Changing a nanobody at a strand and helix of TsaB

The site on TsaB from Campylobacterales, a protein required for threonylcarbamoyladenosine formation in tRNA, poses a mixed chemical problem. A strand offers backbone hydrogen bonds, while the helix beside it sets oily side chains among charges of both signs. One binder surface has to suit them all.

Target sequence: MRSVDVVVVALSTPLLVGIYEEKQLIESIESSEQSSALLPKLFEELLQRYTIDSITYANGPGSFMAIKISYLFLATLEIVKGIQLFGAWAFAFNDASPIKAMGKLYFHPTPNGVVMAPLGSQQPKPFALPLSWESIAKRSDALPNYILPAV

Starting nanobody, 125 residues: QVQLQESGGGLVQAGGSLRLSCAASGRTSSIKTFGWFRQAPGKEREFVATIRWSDGNTYYTDSVKGRFTISRDNAKNTVYLQMNSLKPDDTAVYYCAATDHAITGRPFRLIMDYWGQGTQVTVSS

Modelled complex:
Amino acid sequence: MRSVDVVVVALSTPLLVGIYEEKQLIESIESSEQSSALLPKLFEELLQRYTIDSITYANGPGSFMAIKISYLFLATLEIVKGIQLFGAWAFAFNDASPIKAMGKLYFHPTPNGVVMAPLGSQQPKPFALPLSWESIAKRSDALPNYILPAV
Amino acid sequence: QVQLQESGGGLVQAGGSLRLSCAASGRTSSIKTFGWFRQAPGKEREFVATIRWSDGNTYYTDSVKGRFTISRDNAKNTVYLQMNSLKPDDTAVYYCAATDHAITGRPFRLIMDYWGQGTQVTVSS
């Protein structure tokens, strides 16, 4: 059975899922369906079709609930199927442009992490799947990276 | 709601050609991907071809590549499957399917939202 790597970007609508064979994007889905409904259906078919070597998901920054929901499903697959789960920085999927946070604040990448600030001159870009799997910096720490207020 | 209606099936000799049509009606503005699937007797329904509506990106299963062409007519909300160099192994019921998801590559059957009733294609040797 053919081996693939899967990438999930479930930070906002639309949800993106990409399938990479030999490190190149071969299949993709863009959907306005919620990840809790879509991901089980997709992975049911993916597991019948392919050997999945790894899953990479956008683990933040972004919508707290969207990240949590996708993580819970994918972490279950890691445990039950033994599939390696990686995290990837959300900015890897939108050319490092600002990501909506809350109110008039956006997440902005910095050399040392992420700051919340109003939108500047750089506009947000839609998330997109890169053509090359290798272009995504992946981290074995797949825990959600919530950027939450200090409380 | 969306309805899909296939037409153009029939009996044809090996080496011959058929053109299938799939007319979409109802609330079609949300459809982002169309596909053709087929089911031979005693076999599971299998993917044949897809077309992404926004840019016309197409994908084919290996066994039909170079022989079949999927195309679209945006004004008529209609998708076509031109089938050339037909073989007895192409004998099946052909189904049109559509989804509100934008798909490239091989489609996922479980997320195809709408299905036609099918049209029989029989290729005699």

All structures and binding outcomes here are computed predictions, and experiments might show otherwise. Residues are numbered sequentially along each chain, without an antibody numbering scheme.

The starting design, the first current lead, makes its contacts through the CDR3 loop. Binder A102 and T104 pair with the backbone of target E30 and S28, while binder F108 and I111 lie between that strand and the helix. Each variant is made from the current lead and compared with it.

1. Does the variant with R to P at position 106 and I to K at position 111 bind more tightly or more loosely? Result: Far more loosely, by prediction, so the lead stays. No reliable pose emerges. Binder I111 rests against target I29, K41 and L42, where lysine plausibly puts a charge among hydrocarbons and beside another lysine, though the proline may also contribute.

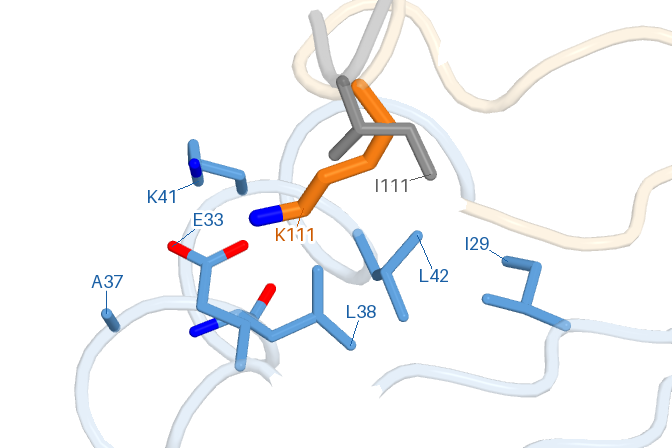
I to K at position 111, laid onto the lead's pose, with the old side chain gray, the new one orange and target residues including I29, K41 and L42 blue. Throughout, dashed lines are the polar contacts of just the one model drawn; only those that persist from model to model count as bonds in the text.

2. What do T to N at position 104 and L to F at position 110 do to the interaction? Result: They loosen it greatly in the model, and both are dropped. Binder N104 keeps the backbone pairing with target S28 but loses threonine's other hydrogen bonds there. Binder F110 lies against target L38, K41, L42 and E45 but gives up the backbone hydrogen bond to E45. The added packing apparently fails to compensate.

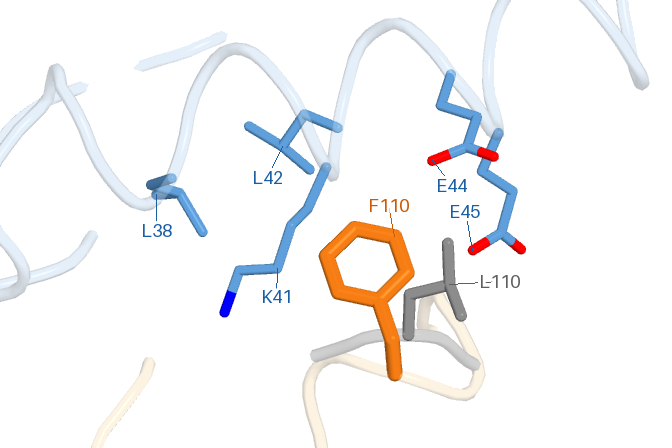
L to F at position 110, with target L38, K41, L42, E44 and E45.

3. Do R to Y at position 106 and R to W at position 109 compromise binding? Result: Yes, predicted binding is severely compromised, and the lead stands. In the lead, binder R106 lies against target R49, and the backbone of binder R109 bonds to target E45. The variant cannot be placed with confidence, so what the rings disturb is unknown.

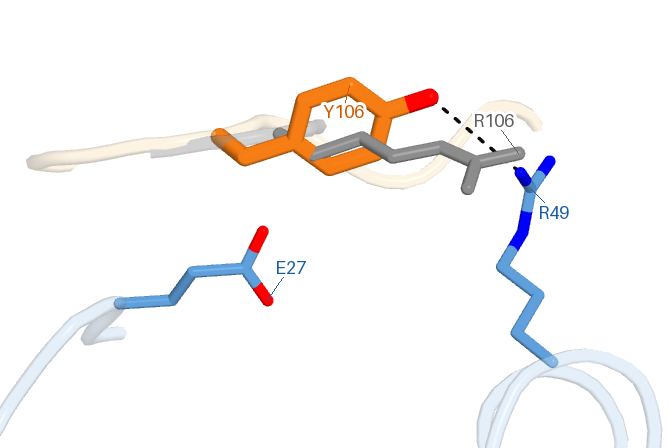
R to Y at position 106, with target E27 and R49.

4. Do T to Q at position 104, G to K at position 105, L to H at position 110 and I to W at position 111 strengthen the hold? Result: No, modelled binding gets much weaker, and none is kept. There is no dependable pose. Crowding is plausible, since binder G105 sits by target I26 and E27, and binder I111 already nestles between strand and helix.

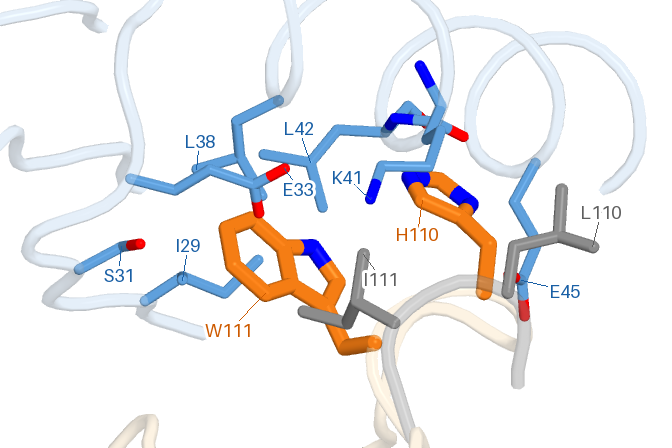
I to W at position 111 and L to H at position 110, laid onto the lead's pose, with target I29, L38, K41, L42 and E45.

5. Is A to G at position 102 with R to P at position 106 an upgrade? Result: No, a predicted downgrade, and it is set aside. Binder G102 keeps the backbone pairing with target E30. Binder P106 touches target E27 and bonds through its backbone to target R49. Arginine's like-charge contact with R49 disappears, but so does its packing there, which may matter more.

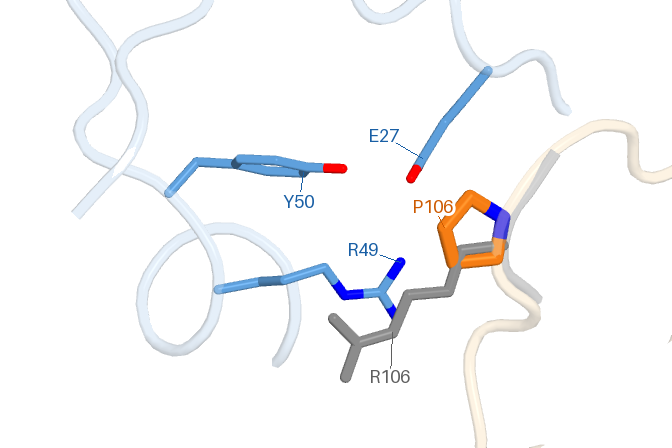
R to P at position 106, with target E27, R49 and Y50.

6. Up, down or flat: binding after I to R at position 103 and F to H at position 108? Result: Sharply down in the prediction, so the lead stays. No trustworthy pose is found. Binder I103 only grazes the strand, whereas binder F108 meets target I19, I29, L42, E45, L46 and R49. A smaller, polar ring in that largely oily pocket is the likelier cause.

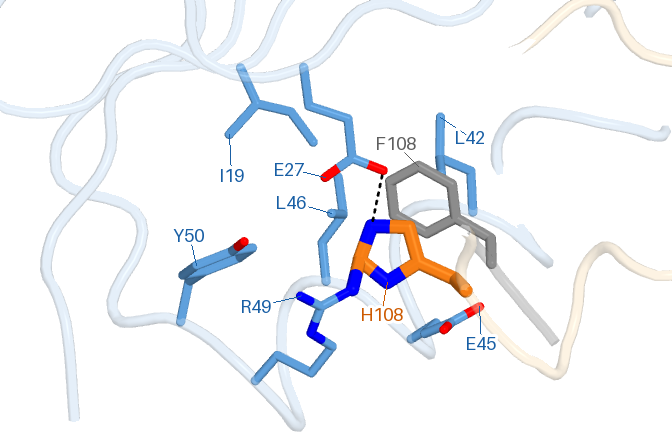
F to H at position 108, with target I19, L42, E45, L46 and R49.

7. With A to S at position 102 and I to L at position 111, is binding tighter or looser? Result: Tighter, by prediction, and this becomes the current lead. Binder S102 preserves the backbone bond to target E30. Binder L111 still meets target I29 and K41 but trades L42 for L38. Leucine's shape may fit this patch better, although its effect is not isolated.

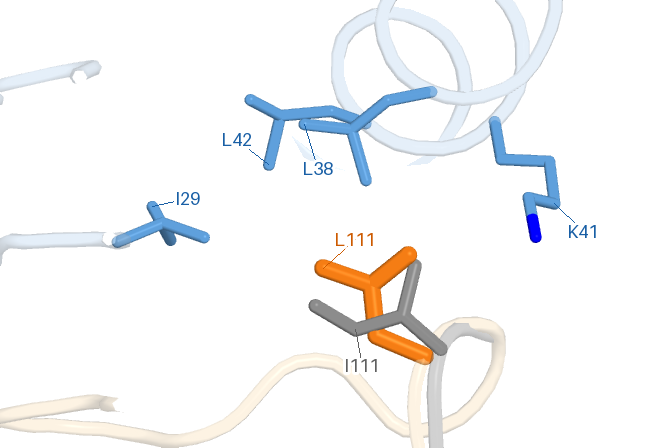
I to L at position 111, with target I29, L38, K41 and L42.

8. What happens to the interaction with I to T at position 103 and R to D at position 106? Result: It loosens in the model, and neither change is kept. Binder T103 gains contact with target I29. Binder D106 forms a salt bridge with target R49 but also sits near the negative target E27, so it may just exchange one repulsion for another.

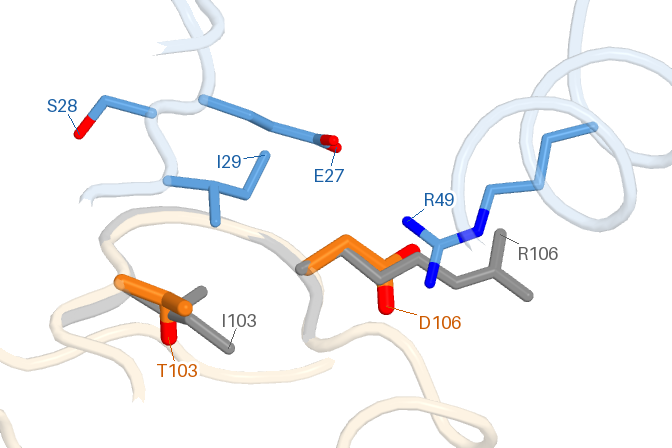
R to D at position 106 and I to T at position 103, with target E27, S28, I29 and R49.

9. Is binding compromised by S to I at position 102, T to R at position 104, R to I at position 109 and L to S at position 110? Result: No, predicted binding strengthens, and all four enter the lead. Binder I102 adds packing against target E30. Binder S110 gives up contact with target E44 but adds hydrogen bonds to target E45 and the K41 backbone. Binder R104 and I109 make only backbone bonds, to target S28 and E45, while binder H101 and I103 settle against target I29. Together, these gains seem to outweigh threonine's lost hydrogen bonds.

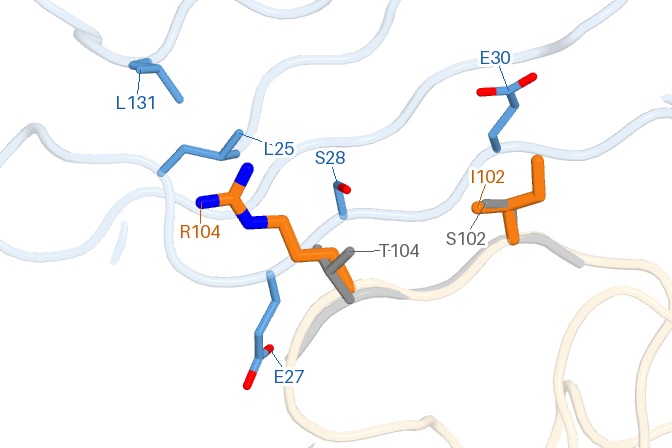
T to R at position 104 and S to I at position 102, with target E27, S28 and E30.

10. Do T to S at position 99 and I to G at position 102 strengthen the binder's grip? Result: No, computed binding stays roughly where it is, and the lead is unchanged. Binder position 99 has no steady target contact either way. Binder G102 loses packing on target E30, and some contacts with target I29 and K41 lapse elsewhere. Its backbone bond to E30 survives and may be what counts.

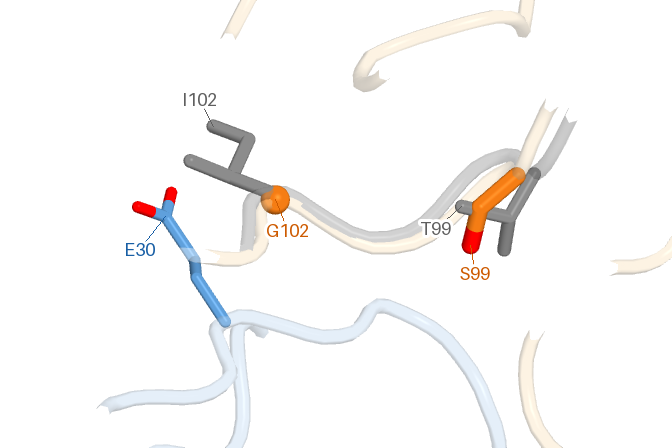
I to G at position 102 and T to S at position 99, with target E30.

11. Is S to G at position 54 with D to K at position 100 an upgrade? Result: Yes, a predicted upgrade, and it becomes the current lead. Binder position 54, in CDR2, makes no lasting target contact before or after. Binder K100 reaches target E33, which D100 does not. A positive charge should suit that acidic neighbour, though only packing is seen and the glycine could contribute.

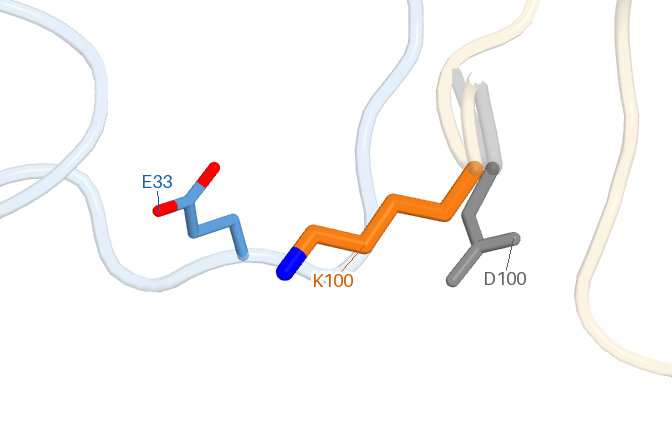
D to K at position 100, with target E33.

12. Up, down or flat: binding after I to V at position 103 and G to Y at position 105? Result: Far down in the model, so both are dropped. Binder V103 retains contact with target I29, and binder Y105 spreads over target L25, I26 and E27. However, binder R106 and P107 lose their backbone bonds to target R49, suggesting that replacing glycine distorts the loop.

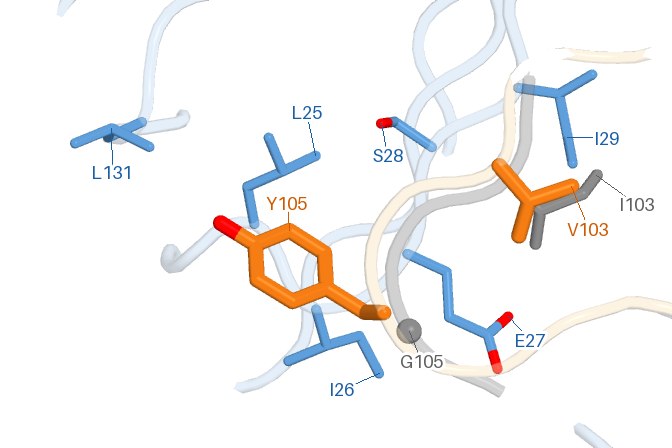
G to Y at position 105 and I to V at position 103, with target L25, I26, E27 and I29.

13. Do I to R at position 102, R to Q at position 104, P to Y at position 107 and F to Q at position 108 make binding tighter or looser? Result: Much looser, by prediction, and the lead stands. The variant has no convincing pose. Losing binder F108's ring from between target I29, L42 and L46 is a likely cost, and losing proline may alter the loop's shape.

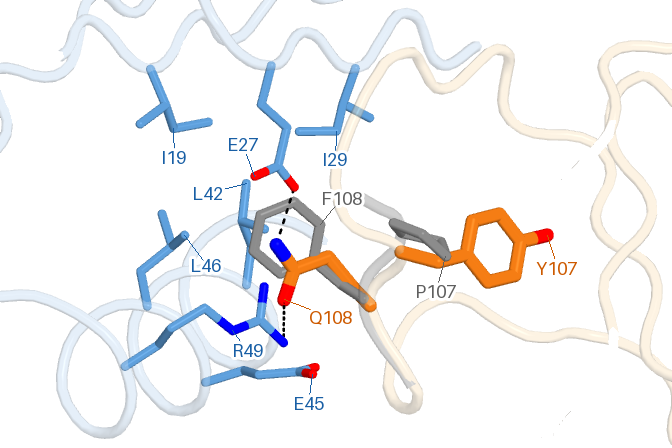
F to Q at position 108 and P to Y at position 107, with target I29, L42, L46 and R49.

14. How do R to Y at position 104, R to Y at position 106, S to R at position 110 and L to G at position 111 affect the interaction? Result: They greatly loosen the modelled interaction, and none is kept. Both tyrosines still contact the target. Binder R110 gains a salt bridge to target E44 but loses serine's extra hydrogen bonds. Binder G111 abandons target I29, L38 and K41, probably a serious loss, and binder P107 no longer bonds to target R49.

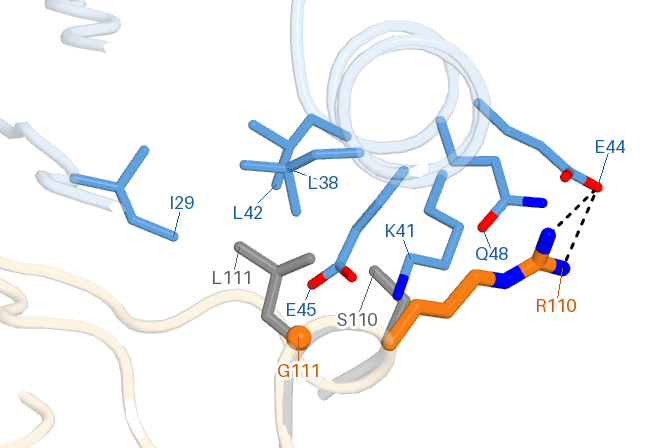
S to R at position 110 and L to G at position 111, with target I29, L38, K41, E44 and E45.

15. Do H to K at position 101 and I to W at position 109 compromise binding? Result: Yes, predicted binding is compromised, and the lead stays. Binder K101 forms a salt bridge with target E33, but loses histidine's hydrogen bond to target S31 and approaches the positive target K41. Those costs may exceed the gains, which include binder W109 leaning on target E45.

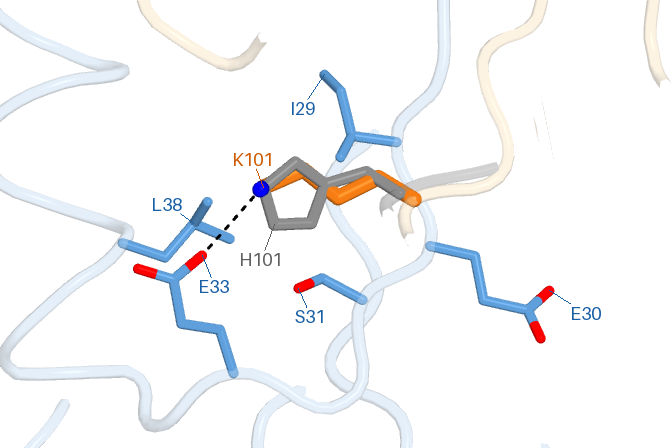
H to K at position 101, with target I29, S31, E33 and L38.

16. Is the hold strengthened by F to S at position 108 and L to K at position 111? Result: No, it is expected to be far weaker, and both are discarded. No pose is reliable. The two binder side chains covering target I29, L38, L42 and L46 turn polar, which presumably removes the interface's hydrophobic core.

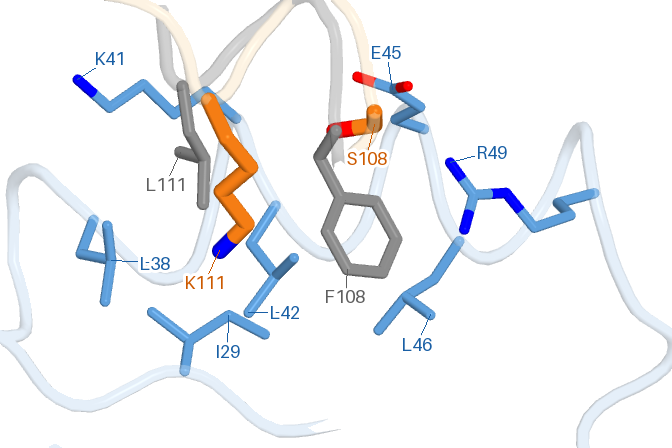
F to S at position 108 and L to K at position 111, laid onto the lead's pose, with target I29, L38, L42 and L46.

17. Is K to Q at position 100 with G to A at position 105 an upgrade? Result: No, a large predicted downgrade, so the lead holds. Binder Q100 loses target E33 and only brushes S32. Binder A105 touches target E27, while binder H101 and I103 leave target I29 and binder R106 loses its backbone bond to target R49. Even a methyl group may shift the loop, but the lost lysine could also be responsible.

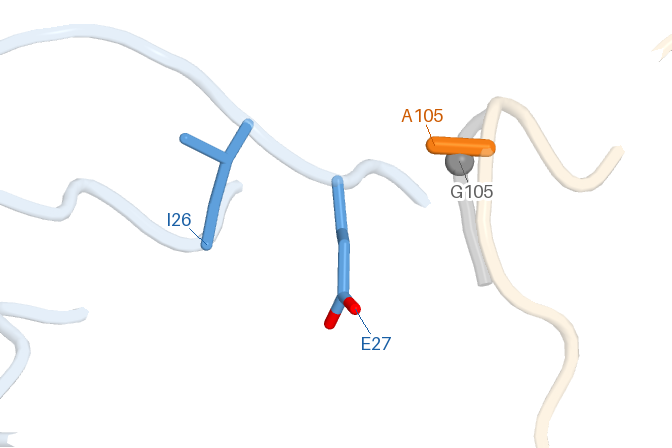
G to A at position 105, with target I26 and E27.

18. Up, down or flat: binding after R to T at position 104 and S to N at position 110? Result: Flat in the prediction, and the lead is retained. Binder T104 regains a hydrogen bond to target S28. Binder N110 loses serine's side-chain bond to target E45, but keeps the bond to the target K41 backbone and rests against that residue. The exchanges may be minor or may cancel.

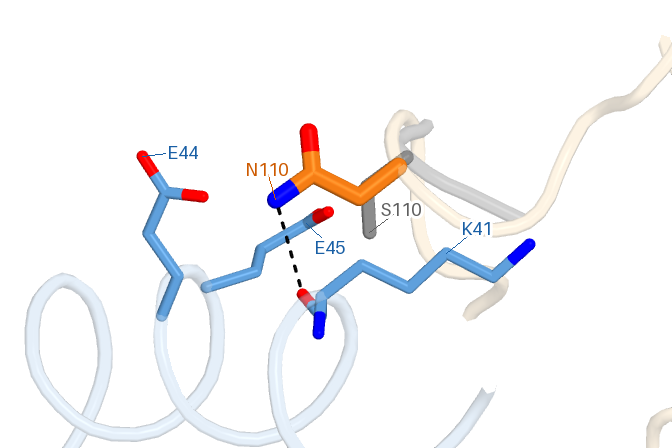
S to N at position 110, with target K41, E44 and E45.

The best design is variant 11, which has a confidently modelled interface and is predicted to bind far better than the start. It accumulates G54, K100, I102, R104, I109, S110 and L111.

Final sequence: QVQLQESGGGLVQAGGSLRLSCAASGRTSSIKTFGWFRQAPGKEREFVATIRWGDGNTYYTDSVKGRFTISRDNAKNTVYLQMNSLKPDDTAVYYCAATKHIIRGRPFISLMDYWGQGTQVTVSS

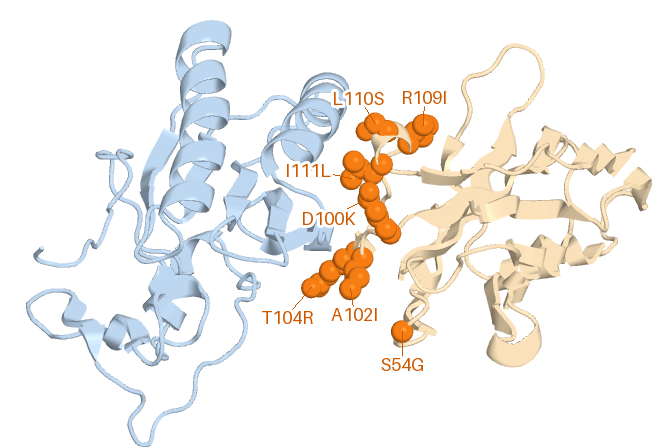
The whole final complex, with the target pale blue, the binder pale orange and side chains that differ from the start as orange spheres.

The predictions favor a CDR3 that pairs with the target strand and fills the oily space beside the helix. Since every variant combines changes, preferences at single positions are inferences. The core appears to need phenylalanine at binder position 108, against target I29, L42 and L46, and a medium aliphatic side chain at 111, with leucine in the best design.

Binder positions 102 and 104 bond through their backbones to target E30 and S28 and allow some variety: isoleucine or glycine at 102, arginine or threonine at 104. Binder backbones at 106 and 107 hold target R49, and those at 109 and 110 hold target E45. Around these, the predictions favor binder K100 and H101 near target E33, glycine at 105, arginine at 106 despite the nearby like charge, and a small polar side chain at 110.

They argue against polar replacements at binder position 108, against charge, great bulk or glycine at 111, against rings or arginine at 110, and against adding a side chain at 105. A new salt bridge or extra packing is no assurance of better predicted binding, particularly when existing hydrogen bonds are lost along the way.